# A nanobody on the helical face of an addiction module protein

## The two chains and the site

The target is an addiction module protein from Chloroflexota, possibly one domain of a longer chain: MDQWLEKFWGEVLSRDPQRILAAMDSLEDDQEREAIIAHLRRMATEEGWAEPQRISAESALTALGIDS

The binder is a nanobody, a single antibody domain of 125 residues, and this is the first template: QVQLVESGGGSVQAGGSLRLSCAASGSTFRISAMGWFRQAPGKEREGVAALNTGGGSTYYADSVKGRFTVSLDNAKNTVYLQMNSLKPEDTALYYCAAGLGSFSDYLNPAYYIYWGQGTQVTVSA

Here is the predicted structure of the unmutated complex.
């Protein structure tokens, strides 16, 4: 039922700006959008995240026009 | 928004037990996964134990199976981690995390969008 969420993360972390923007635009809840952005900042900046996760999160933030 | 508050960390001798608690508050109705992750100094966060809040399915890292038990009190939106037979290698900062929806890998920290501040667990030899 919620398999779309795993697909959603695949698009957000794809490092492809067009896929990232489309996935983030699909979110209907502004609070969830902000929580996802906060999570991307956490993955990009905090210690303890794998390098591929950090790079993908940075790519997503860049596509969204968000510098951290 | 969702806030997660961990408690129950501390120091214990090897072989001992601790019970961690994580209370969720705020707009929690969409949370469908909760789990525990840990990070030792200089290492990456790793999944320890997690559960599906709807069906109650539980998932464990191989390194803790048989020793740790994750459980949920739905009435309080509180997840617990009972840690038995603790070893020095269990020493870490333990995080509670919550996610939306269902996953194929409940121990993948990238799928969890809400995180607590962490509670330290230290196990002496």
């Amino acid at each position: 039922m919620d398999q779309w969420l795993e697909k959603f993360w695949g698009e957000v972390l794809s490092r492809d700006p067009q896929r990232i923007l489309a996935a983030m635009d699909s979110l209907e809840d502004d609070q969830e959008r902000e929580a996802i952005i906060a999570h991307l900042r956490r993955m990009a900046t905090e210690e303890g995240w794998a390098e591929p996760q950090r790079i993908s999160a940075e790519s997503a933030l860049t596509a969204l026009g968000i510098d951290s | 928004q969702v806030q997660l508050v961990e408690s129950g960390g501390g120091s214990v001798q090897a072989g001992g037990s601790l019970r961690l608690s994580c209370a969720a508050s705020g707009s929690t109705f969409r949370i469908s996964a909760m789990g525990w992750f840990r990070q030792a100094p200089g290492k990456e966060r790793e999944g320890v134990a997690a559960l599906n809040t709807g069906g109650g399915s539980t998932y464990y890292a191989d390194s803790v199976k048989g020793r740790f038990t994750v459980s949920l009190d739905n009435a309080k939106n509180t997840v617990y981690l009972q840690m038995n037979s603790l070893k020095p290698e269990d020493t870490a900062l333990y995080y509670c995390a919550a996610g939306l929806g269902s996953f194929s890998d409940y121990l993948n920290p990238a799928y969890y969008i809400y995180w607590g501040q962490g509670t330290q667990v230290t196990v002496s030899a």

Both chains are numbered sequentially as shown, not by an antibody numbering scheme. Every structure and every ranking below is computed: the effects on binding are presumably sensible estimates from a structure prediction model, and nothing here is measured.

The site on the target is mostly helical. It mixes nonpolar residues (Leu5, Ala35, Ile36, Met43), an aromatic one (Trp9) and charged ones (Glu6, Glu32, Arg42), with His39 near the middle. A neighbouring loop adds Glu46, Gly48, Trp49 and Ala50. The nanobody covers this surface mainly with CDR3, its longest variable loop. Arg30 in CDR1 reaches the target's Glu32, and framework residues Arg45 and Trp115 meet the region around Trp49.

Each mutant below is compared with the template, meaning the best design so far. A mutant that ranks higher becomes the next template; otherwise the template stays.

## The end of CDR3, and Arg30

The first mutant has aspartate in place of Ile113. It ranks lower than the template, which is kept. Ile113 sits late in CDR3, against the target's Trp9, Ile36 and His39. With aspartate, the model no longer places the complex reliably, so no new contacts can be read. A likely reason is that a negative charge is a poor match for the nonpolar surface that isoleucine covers.

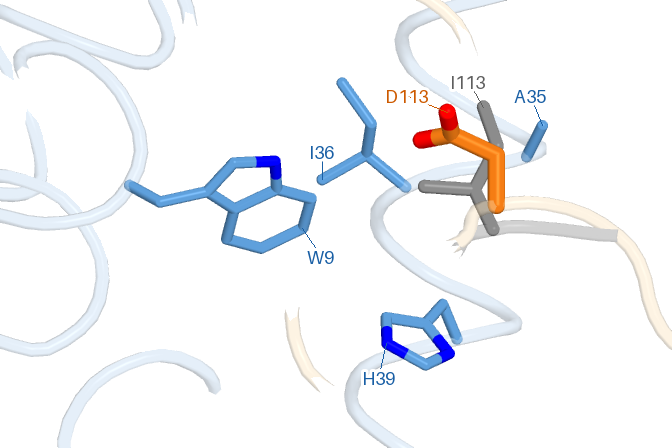
Aspartate in place of Ile113, laid onto the template's pose, near the target's Trp9, Ala35, Ile36 and His39; the old side chain is gray, the new one orange and the target's residues blue. Dashes in these pictures mark polar contacts in a single prediction; a bond that most other predictions lack is treated as absent in the text.

The next mutant combines alanine in place of Arg30, tyrosine in place of Pro109 and leucine in place of Tyr111. Predicted binding is far weaker, and the template stands. In the template, Arg30 forms a salt bridge (a contact between opposite charges) with the target's Glu32, Pro109 lies against Trp49, and Tyr111 against Trp9. The mutant's pose is too uncertain to show what replaces them. Alanine cannot pair with Glu32, which may contribute, but the three substitutions cannot be separated.

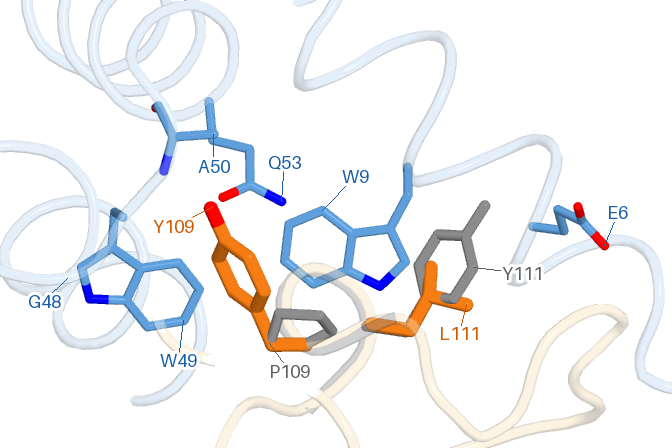
Leucine in place of Tyr111 and tyrosine in place of Pro109, laid onto the template's pose, with the target's Glu6, Trp9, Trp49 and Gln53 among the residues drawn.

Serine in place of Arg30, tryptophan in place of Phe103 and lysine in place of Ala110 come together in the following mutant. It is inferior by the score, so the template does not change. Ser30 has no lasting contact with the target. Trp103 keeps Phe103's contact with the target's Leu5 and adds Glu6, while Lys110 keeps the backbone hydrogen bond to His39 but loses Met43. Elsewhere, Tyr111 gains Leu5, and Ile113 loses Trp9 and Ile36. The missing charge pair with Glu32 is one plausible cause among several.

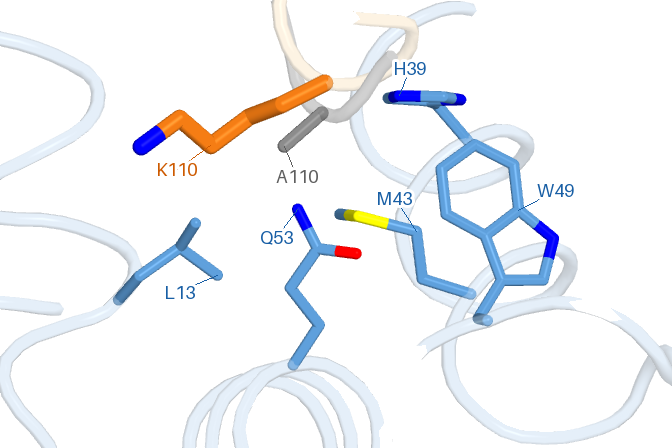
Lysine in place of Ala110, near the target's Leu13, His39, Met43, Trp49 and Gln53.

## Across CDR3, from Leu100 to Tyr112

Now a single substitution: aspartate in place of Leu100. The modelled interaction gets weaker, and the template is retained. Leu100 touches the target's Leu5 and Glu32. Asp100 still reaches Leu5 but brings a negative charge close to Glu32, and repulsion between the two probably hurts. The surroundings shift too: Gln1 loses its backbone hydrogen bond to Gln31, Arg30 no longer lies against Glu32, and Ile113 trades its contact with Ile36 for a backbone hydrogen bond to Arg42.

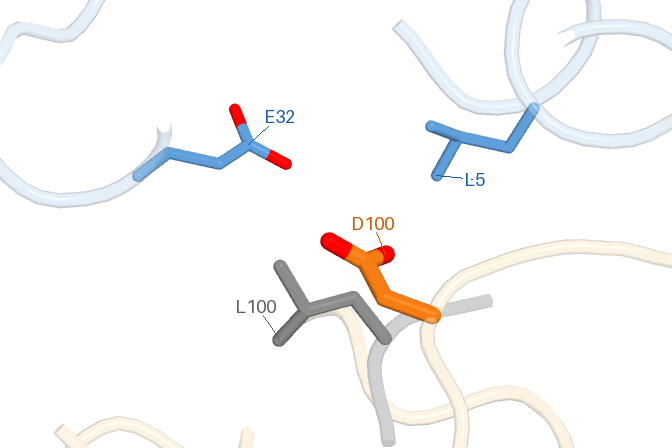
Aspartate in place of Leu100, near the target's Leu5 and Glu32.

Next comes glycine in place of Asn108. This mutant ranks lower, and the template carries on. Asn108 makes only a marginal contact with the target's Gln53, and Gly108 makes none that lasts. So small a loss hardly explains the result; glycine's extra backbone flexibility may play a part.

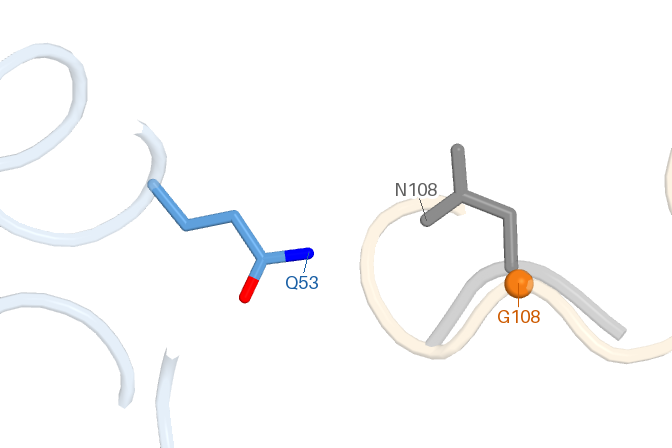
Glycine in place of Asn108, near the target's Gln53.

Histidine in place of Tyr112 follows. Predicted binding is about level with the template's, which is kept. Residue 112 meets the target through its backbone, with a hydrogen bond to His39, and that bond is there with either side chain. This probably explains why the exchange matters so little. Ile113 also gains a backbone hydrogen bond to the target's Arg42, with no visible benefit in the ranking.

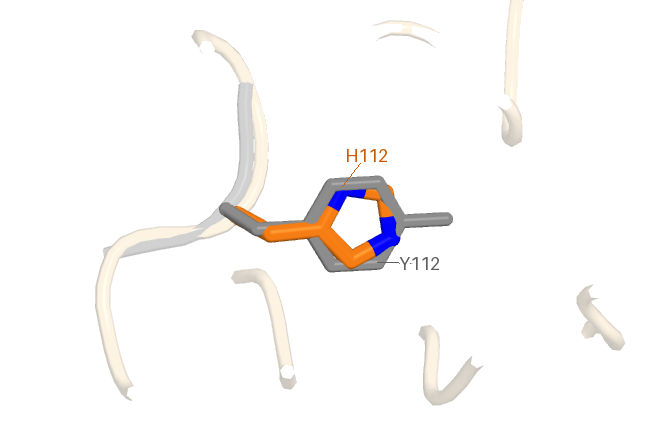
Histidine in place of Tyr112, where no target residue is close enough to be drawn.

The next mutant carries valine in place of Pro109. It ranks far lower, and the template stays. Pro109 rests against the target's Trp49; with valine, the model finds no dependable pose. Valine is nonpolar too, so lost greasiness is not the obvious cause. The rigid ring of proline, which valine lacks, may be what holds this part of the loop in shape.

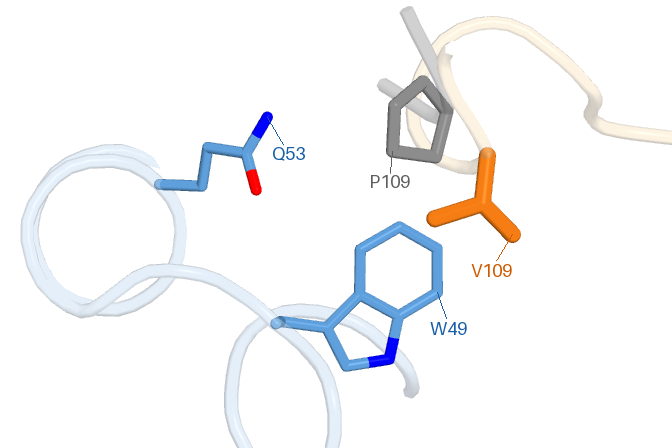
Valine in place of Pro109, near the target's Trp49 and Gln53.

Serine in place of Tyr111 is tested alone. The modelled interaction gets much weaker, so the template is unchanged. Tyr111 lies against the target's Trp9, and the mutant's placement is too unsure to reveal any substitute contact. Serine is small and has no aromatic ring to offer Trp9, which is the likely problem.

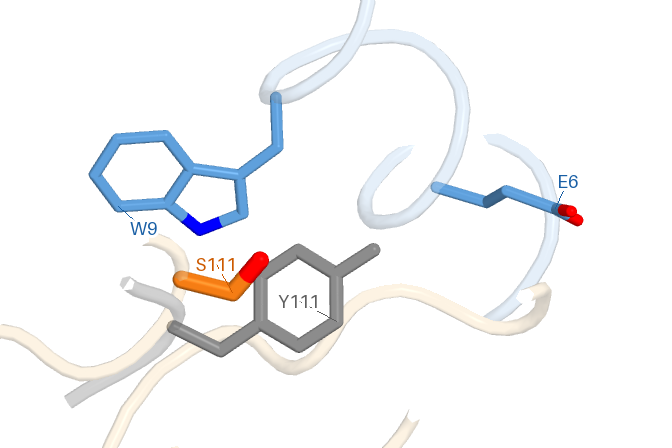
Serine in place of Tyr111, near the target's Glu6 and Trp9.

## The tip of CDR3, its first residues, and Arg30 again

Another triple mutant has tryptophan in place of Ser102, glutamate in place of Asp105 and methionine in place of Ala110. Predicted binding is stronger, and this mutant becomes the template. Ser102 and Asp105 had no lasting contact. Trp102 now comes near the target's Asp2, Gln3 and Leu5, and Glu105 near Glu6, though both only marginally. Met110 exchanges Met43 for Leu13 and keeps the backbone hydrogen bond to His39, while Phe103 adds a contact with Glu6. Larger nonpolar side chains at 102 and 110 may cover more of the target, but the gain belongs to the set.

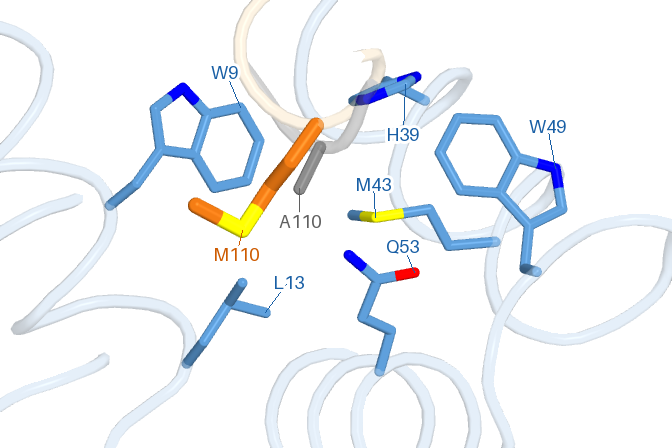
Methionine in place of Ala110, with the target's Trp9, Leu13, His39 and Met43 among the residues drawn.

On this new template, leucine replaces Trp102, threonine replaces Tyr111 and histidine replaces Tyr114. The mutant is far inferior by the score and is not carried forward. Tyr111 here touches the target's Glu6 and Trp9, and Tyr114 touches Ala35. None of the replacements can be placed with confidence. Threonine's lack of an aromatic ring probably matters, though the other two changes may share the blame.

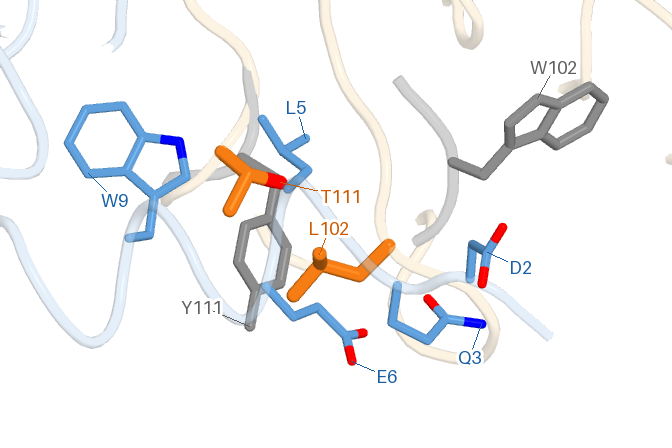
Leucine in place of Trp102 and threonine in place of Tyr111, laid onto the template's pose, near the target's Asp2, Gln3, Leu5, Glu6 and Trp9.

Alanine in place of Gly99 is a small change near the start of CDR3. The mutant ranks higher and becomes the template. The contacts do not explain why: neither residue touches the target steadily, and the one difference is a loss, as Arg30 stops lying against Glu32 while keeping its salt bridge. Alanine's backbone is less flexible than glycine's, which might steady the loop.

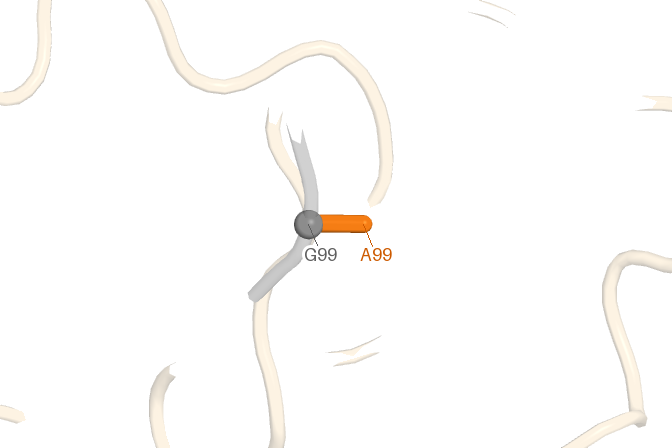
Alanine in place of Gly99, where no target residue is close enough to be drawn.

Position 30 returns, alone this time, with tyrosine in place of Arg30. Predicted binding is weaker, and the template remains. The salt bridge with the target's Glu32 disappears, Tyr30 finds no lasting contact, and Leu100 also loses its touch on Glu32. Tyrosine is neutral, so it cannot replace the charge pairing, which is the likeliest reason for the drop.

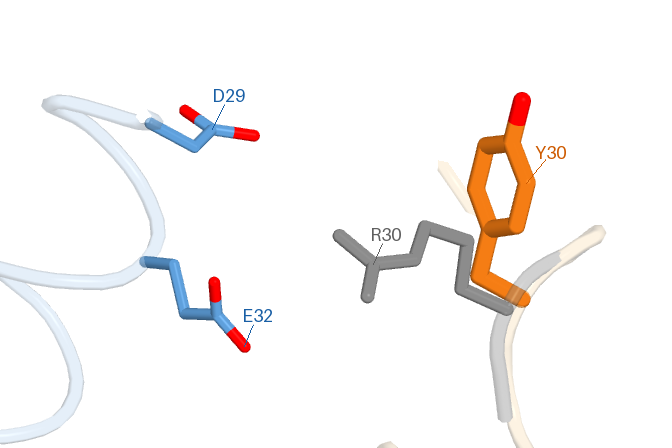
Tyrosine in place of Arg30, near the target's Asp29 and Glu32.

## Both sides of the loop, from Gly101 to Tyr114

The next mutant joins leucine in place of Pro109, tyrosine in place of Met110 and glutamate in place of Tyr112. The modelled interaction gets far weaker, and the template is kept. Pro109 touches the target's Trp49, Met110 touches Leu13, and residues 110 and 112 both make backbone hydrogen bonds to His39. No trustworthy pose shows what survives. Loss of proline's rigid ring is again a candidate, but the mutant does not isolate it.

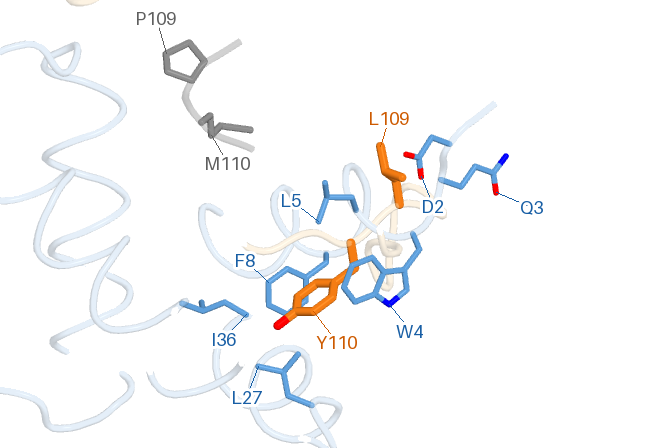
Tyrosine in place of Met110 and leucine in place of Pro109, laid onto the template's pose, with the target's Trp4, Leu5, Phe8 and Ile36 among the residues drawn.

Aspartate in place of Gly101, asparagine in place of Phe103 and threonine in place of Tyr114 make up another mutant. It ranks far lower, leaving the template as it was. Gly101 only grazes the target's Trp4 and Leu5, Phe103 rests on Leu5, and Tyr114 on Ala35. The new arrangement cannot be modelled reliably. Polar asparagine is probably a poor partner for Leu5, yet the effect cannot be assigned to one position.

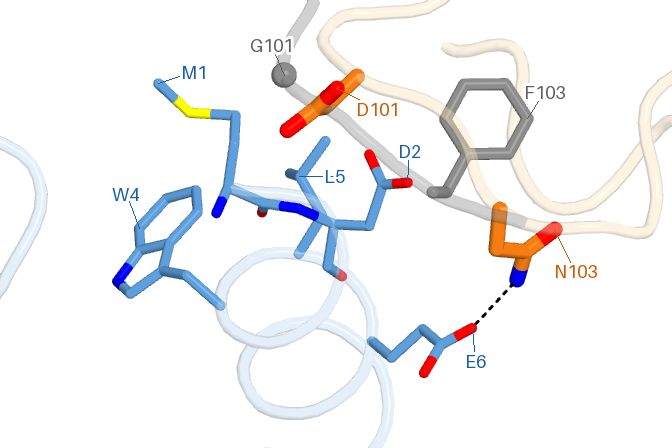
Asparagine in place of Phe103 and aspartate in place of Gly101, with the target's Trp4, Leu5 and Glu6 among the residues drawn.

## Around the target's Trp4, Glu6 and Trp9

Histidine in place of Ser104 comes next. This mutant is superior by the score and becomes the template. Ser104 makes two hydrogen bonds to the target's Glu6, one of them through its backbone. His104 keeps both and adds a contact with Trp4. An aromatic yet polar side chain seems well suited to a spot between an acid and a tryptophan.

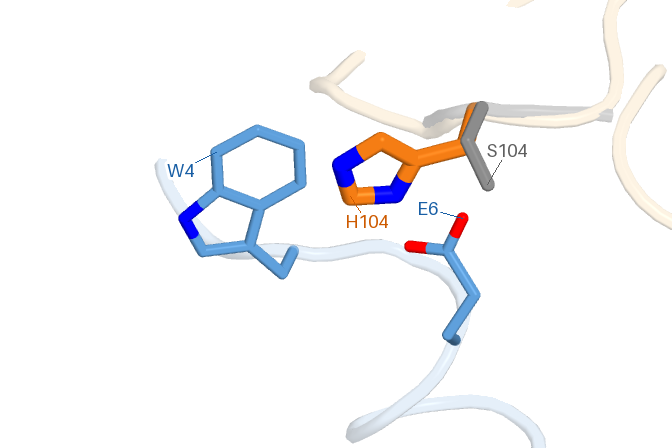
Histidine in place of Ser104, near the target's Trp4 and Glu6.

Serine in place of Trp102 puts the original residue back, now in the newer template. Predicted binding is weaker, and Trp102 stays. In this template, Trp102 touches the target's Trp4 and shares a backbone-to-backbone hydrogen bond with Leu5. Ser102 has neither and touches Asp2 instead. Serine is probably too small, and lacks the aromatic surface, to replace the contact with Trp4.

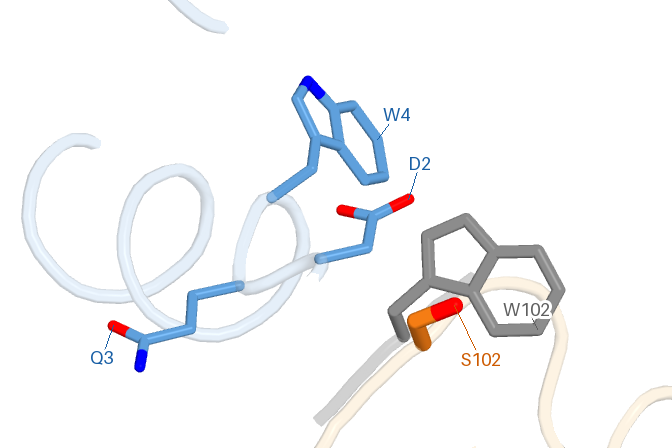
Serine in place of Trp102, near the target's Asp2, Gln3 and Trp4.

Asparagine in place of Tyr111 is the next single substitution. The mutant ranks far lower, so the template holds. Tyr111 now touches the target's Leu5, Glu6 and Trp9, and with asparagine the complex has no reliable pose. Asparagine is polar but not aromatic, so the missing ring is again the simplest explanation.

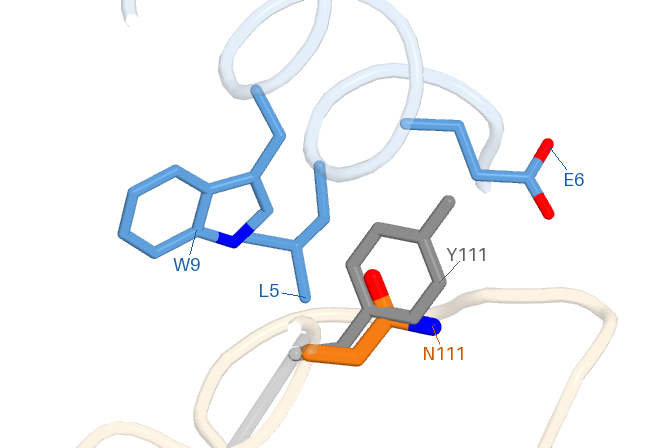
Asparagine in place of Tyr111, near the target's Leu5, Glu6 and Trp9.

A further mutant has isoleucine in place of Pro109, isoleucine in place of Tyr111 and arginine in place of Ile113. Predicted binding is far weaker, and the template is retained. Pro109 and Tyr111 hold their places against Trp49 and the Leu5, Glu6 and Trp9 group, while Ile113 touches the target's Ala35, Ile36 and His39. The model gives no firm pose for the replacements. A positive charge beside Ala35 and Ile36 is probably unwelcome, but all three positions change at once.

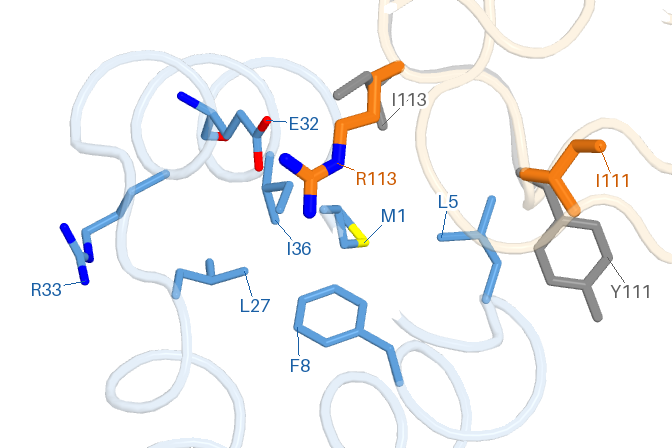
Arginine in place of Ile113 and isoleucine in place of Tyr111, laid onto the template's pose, with the target's Leu5, Phe8, Glu32 and Ile36 among the residues drawn.

The last template, with Ala99, Trp102, His104, Glu105 and Met110, is the best design overall, and its predicted binding is far stronger than the starting design's: QVQLVESGGGSVQAGGSLRLSCAASGSTFRISAMGWFRQAPGKEREGVAALNTGGGSTYYADSVKGRFTVSLDNAKNTVYLQMNSLKPEDTALYYCAAALGWFHEYLNPMYYIYWGQGTQVTVSA

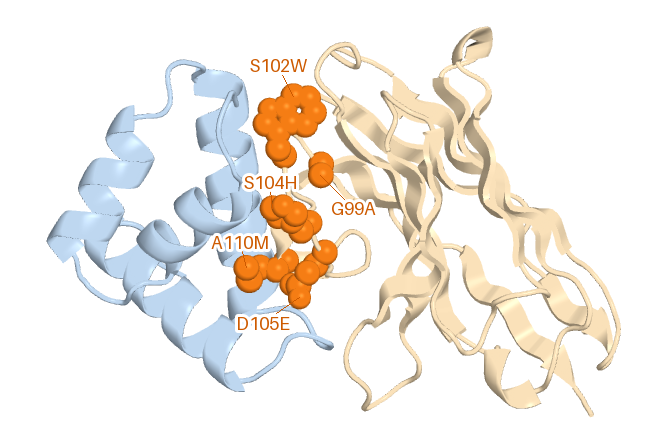
The whole final complex, with the target in pale blue, the binder in pale orange and the side chains that differ from the start as orange spheres.

## What this target wants from a binder

The predictions favor an aromatic centre to CDR3. Tyr111, against the target's Leu5, Glu6 and Trp9, is the clearest case: serine and asparagine each fail badly alone, and mutants with leucine, threonine or isoleucine there also fall far behind. Pro109, beside Trp49, looks equally demanding. Valine alone is far worse, and no mutant with another residue there does well, so keeping proline is the safer choice.

Near the target's Trp4, the predictions favor tryptophan at 102 over serine, and histidine at 104, which also keeps the hydrogen bonds to Glu6. Position 113 calls for a nonpolar side chain against Ala35 and Ile36. Aspartate is worse there alone, and arginine appears only in a poor combination.

Charge matters around the target's Glu32. Arginine at 30 is favored for its salt bridge, while a negative charge at 100 is best avoided. At 112, histidine does as well as tyrosine, consistent with a contact made by the backbone; glutamate there is seen only in a failed combination.

Other lessons are less certain. Methionine at 110 arrives with two other changes, so its own share is unknown, and Phe103 and Tyr114 are varied only in combinations. Alanine at 99 helps and glycine at 108 hurts, for reasons the contacts do not show. Framework residues Arg45 and Trp115 touch the target around Trp49 throughout, but they are never varied, so keeping them is a precaution rather than a tested rule.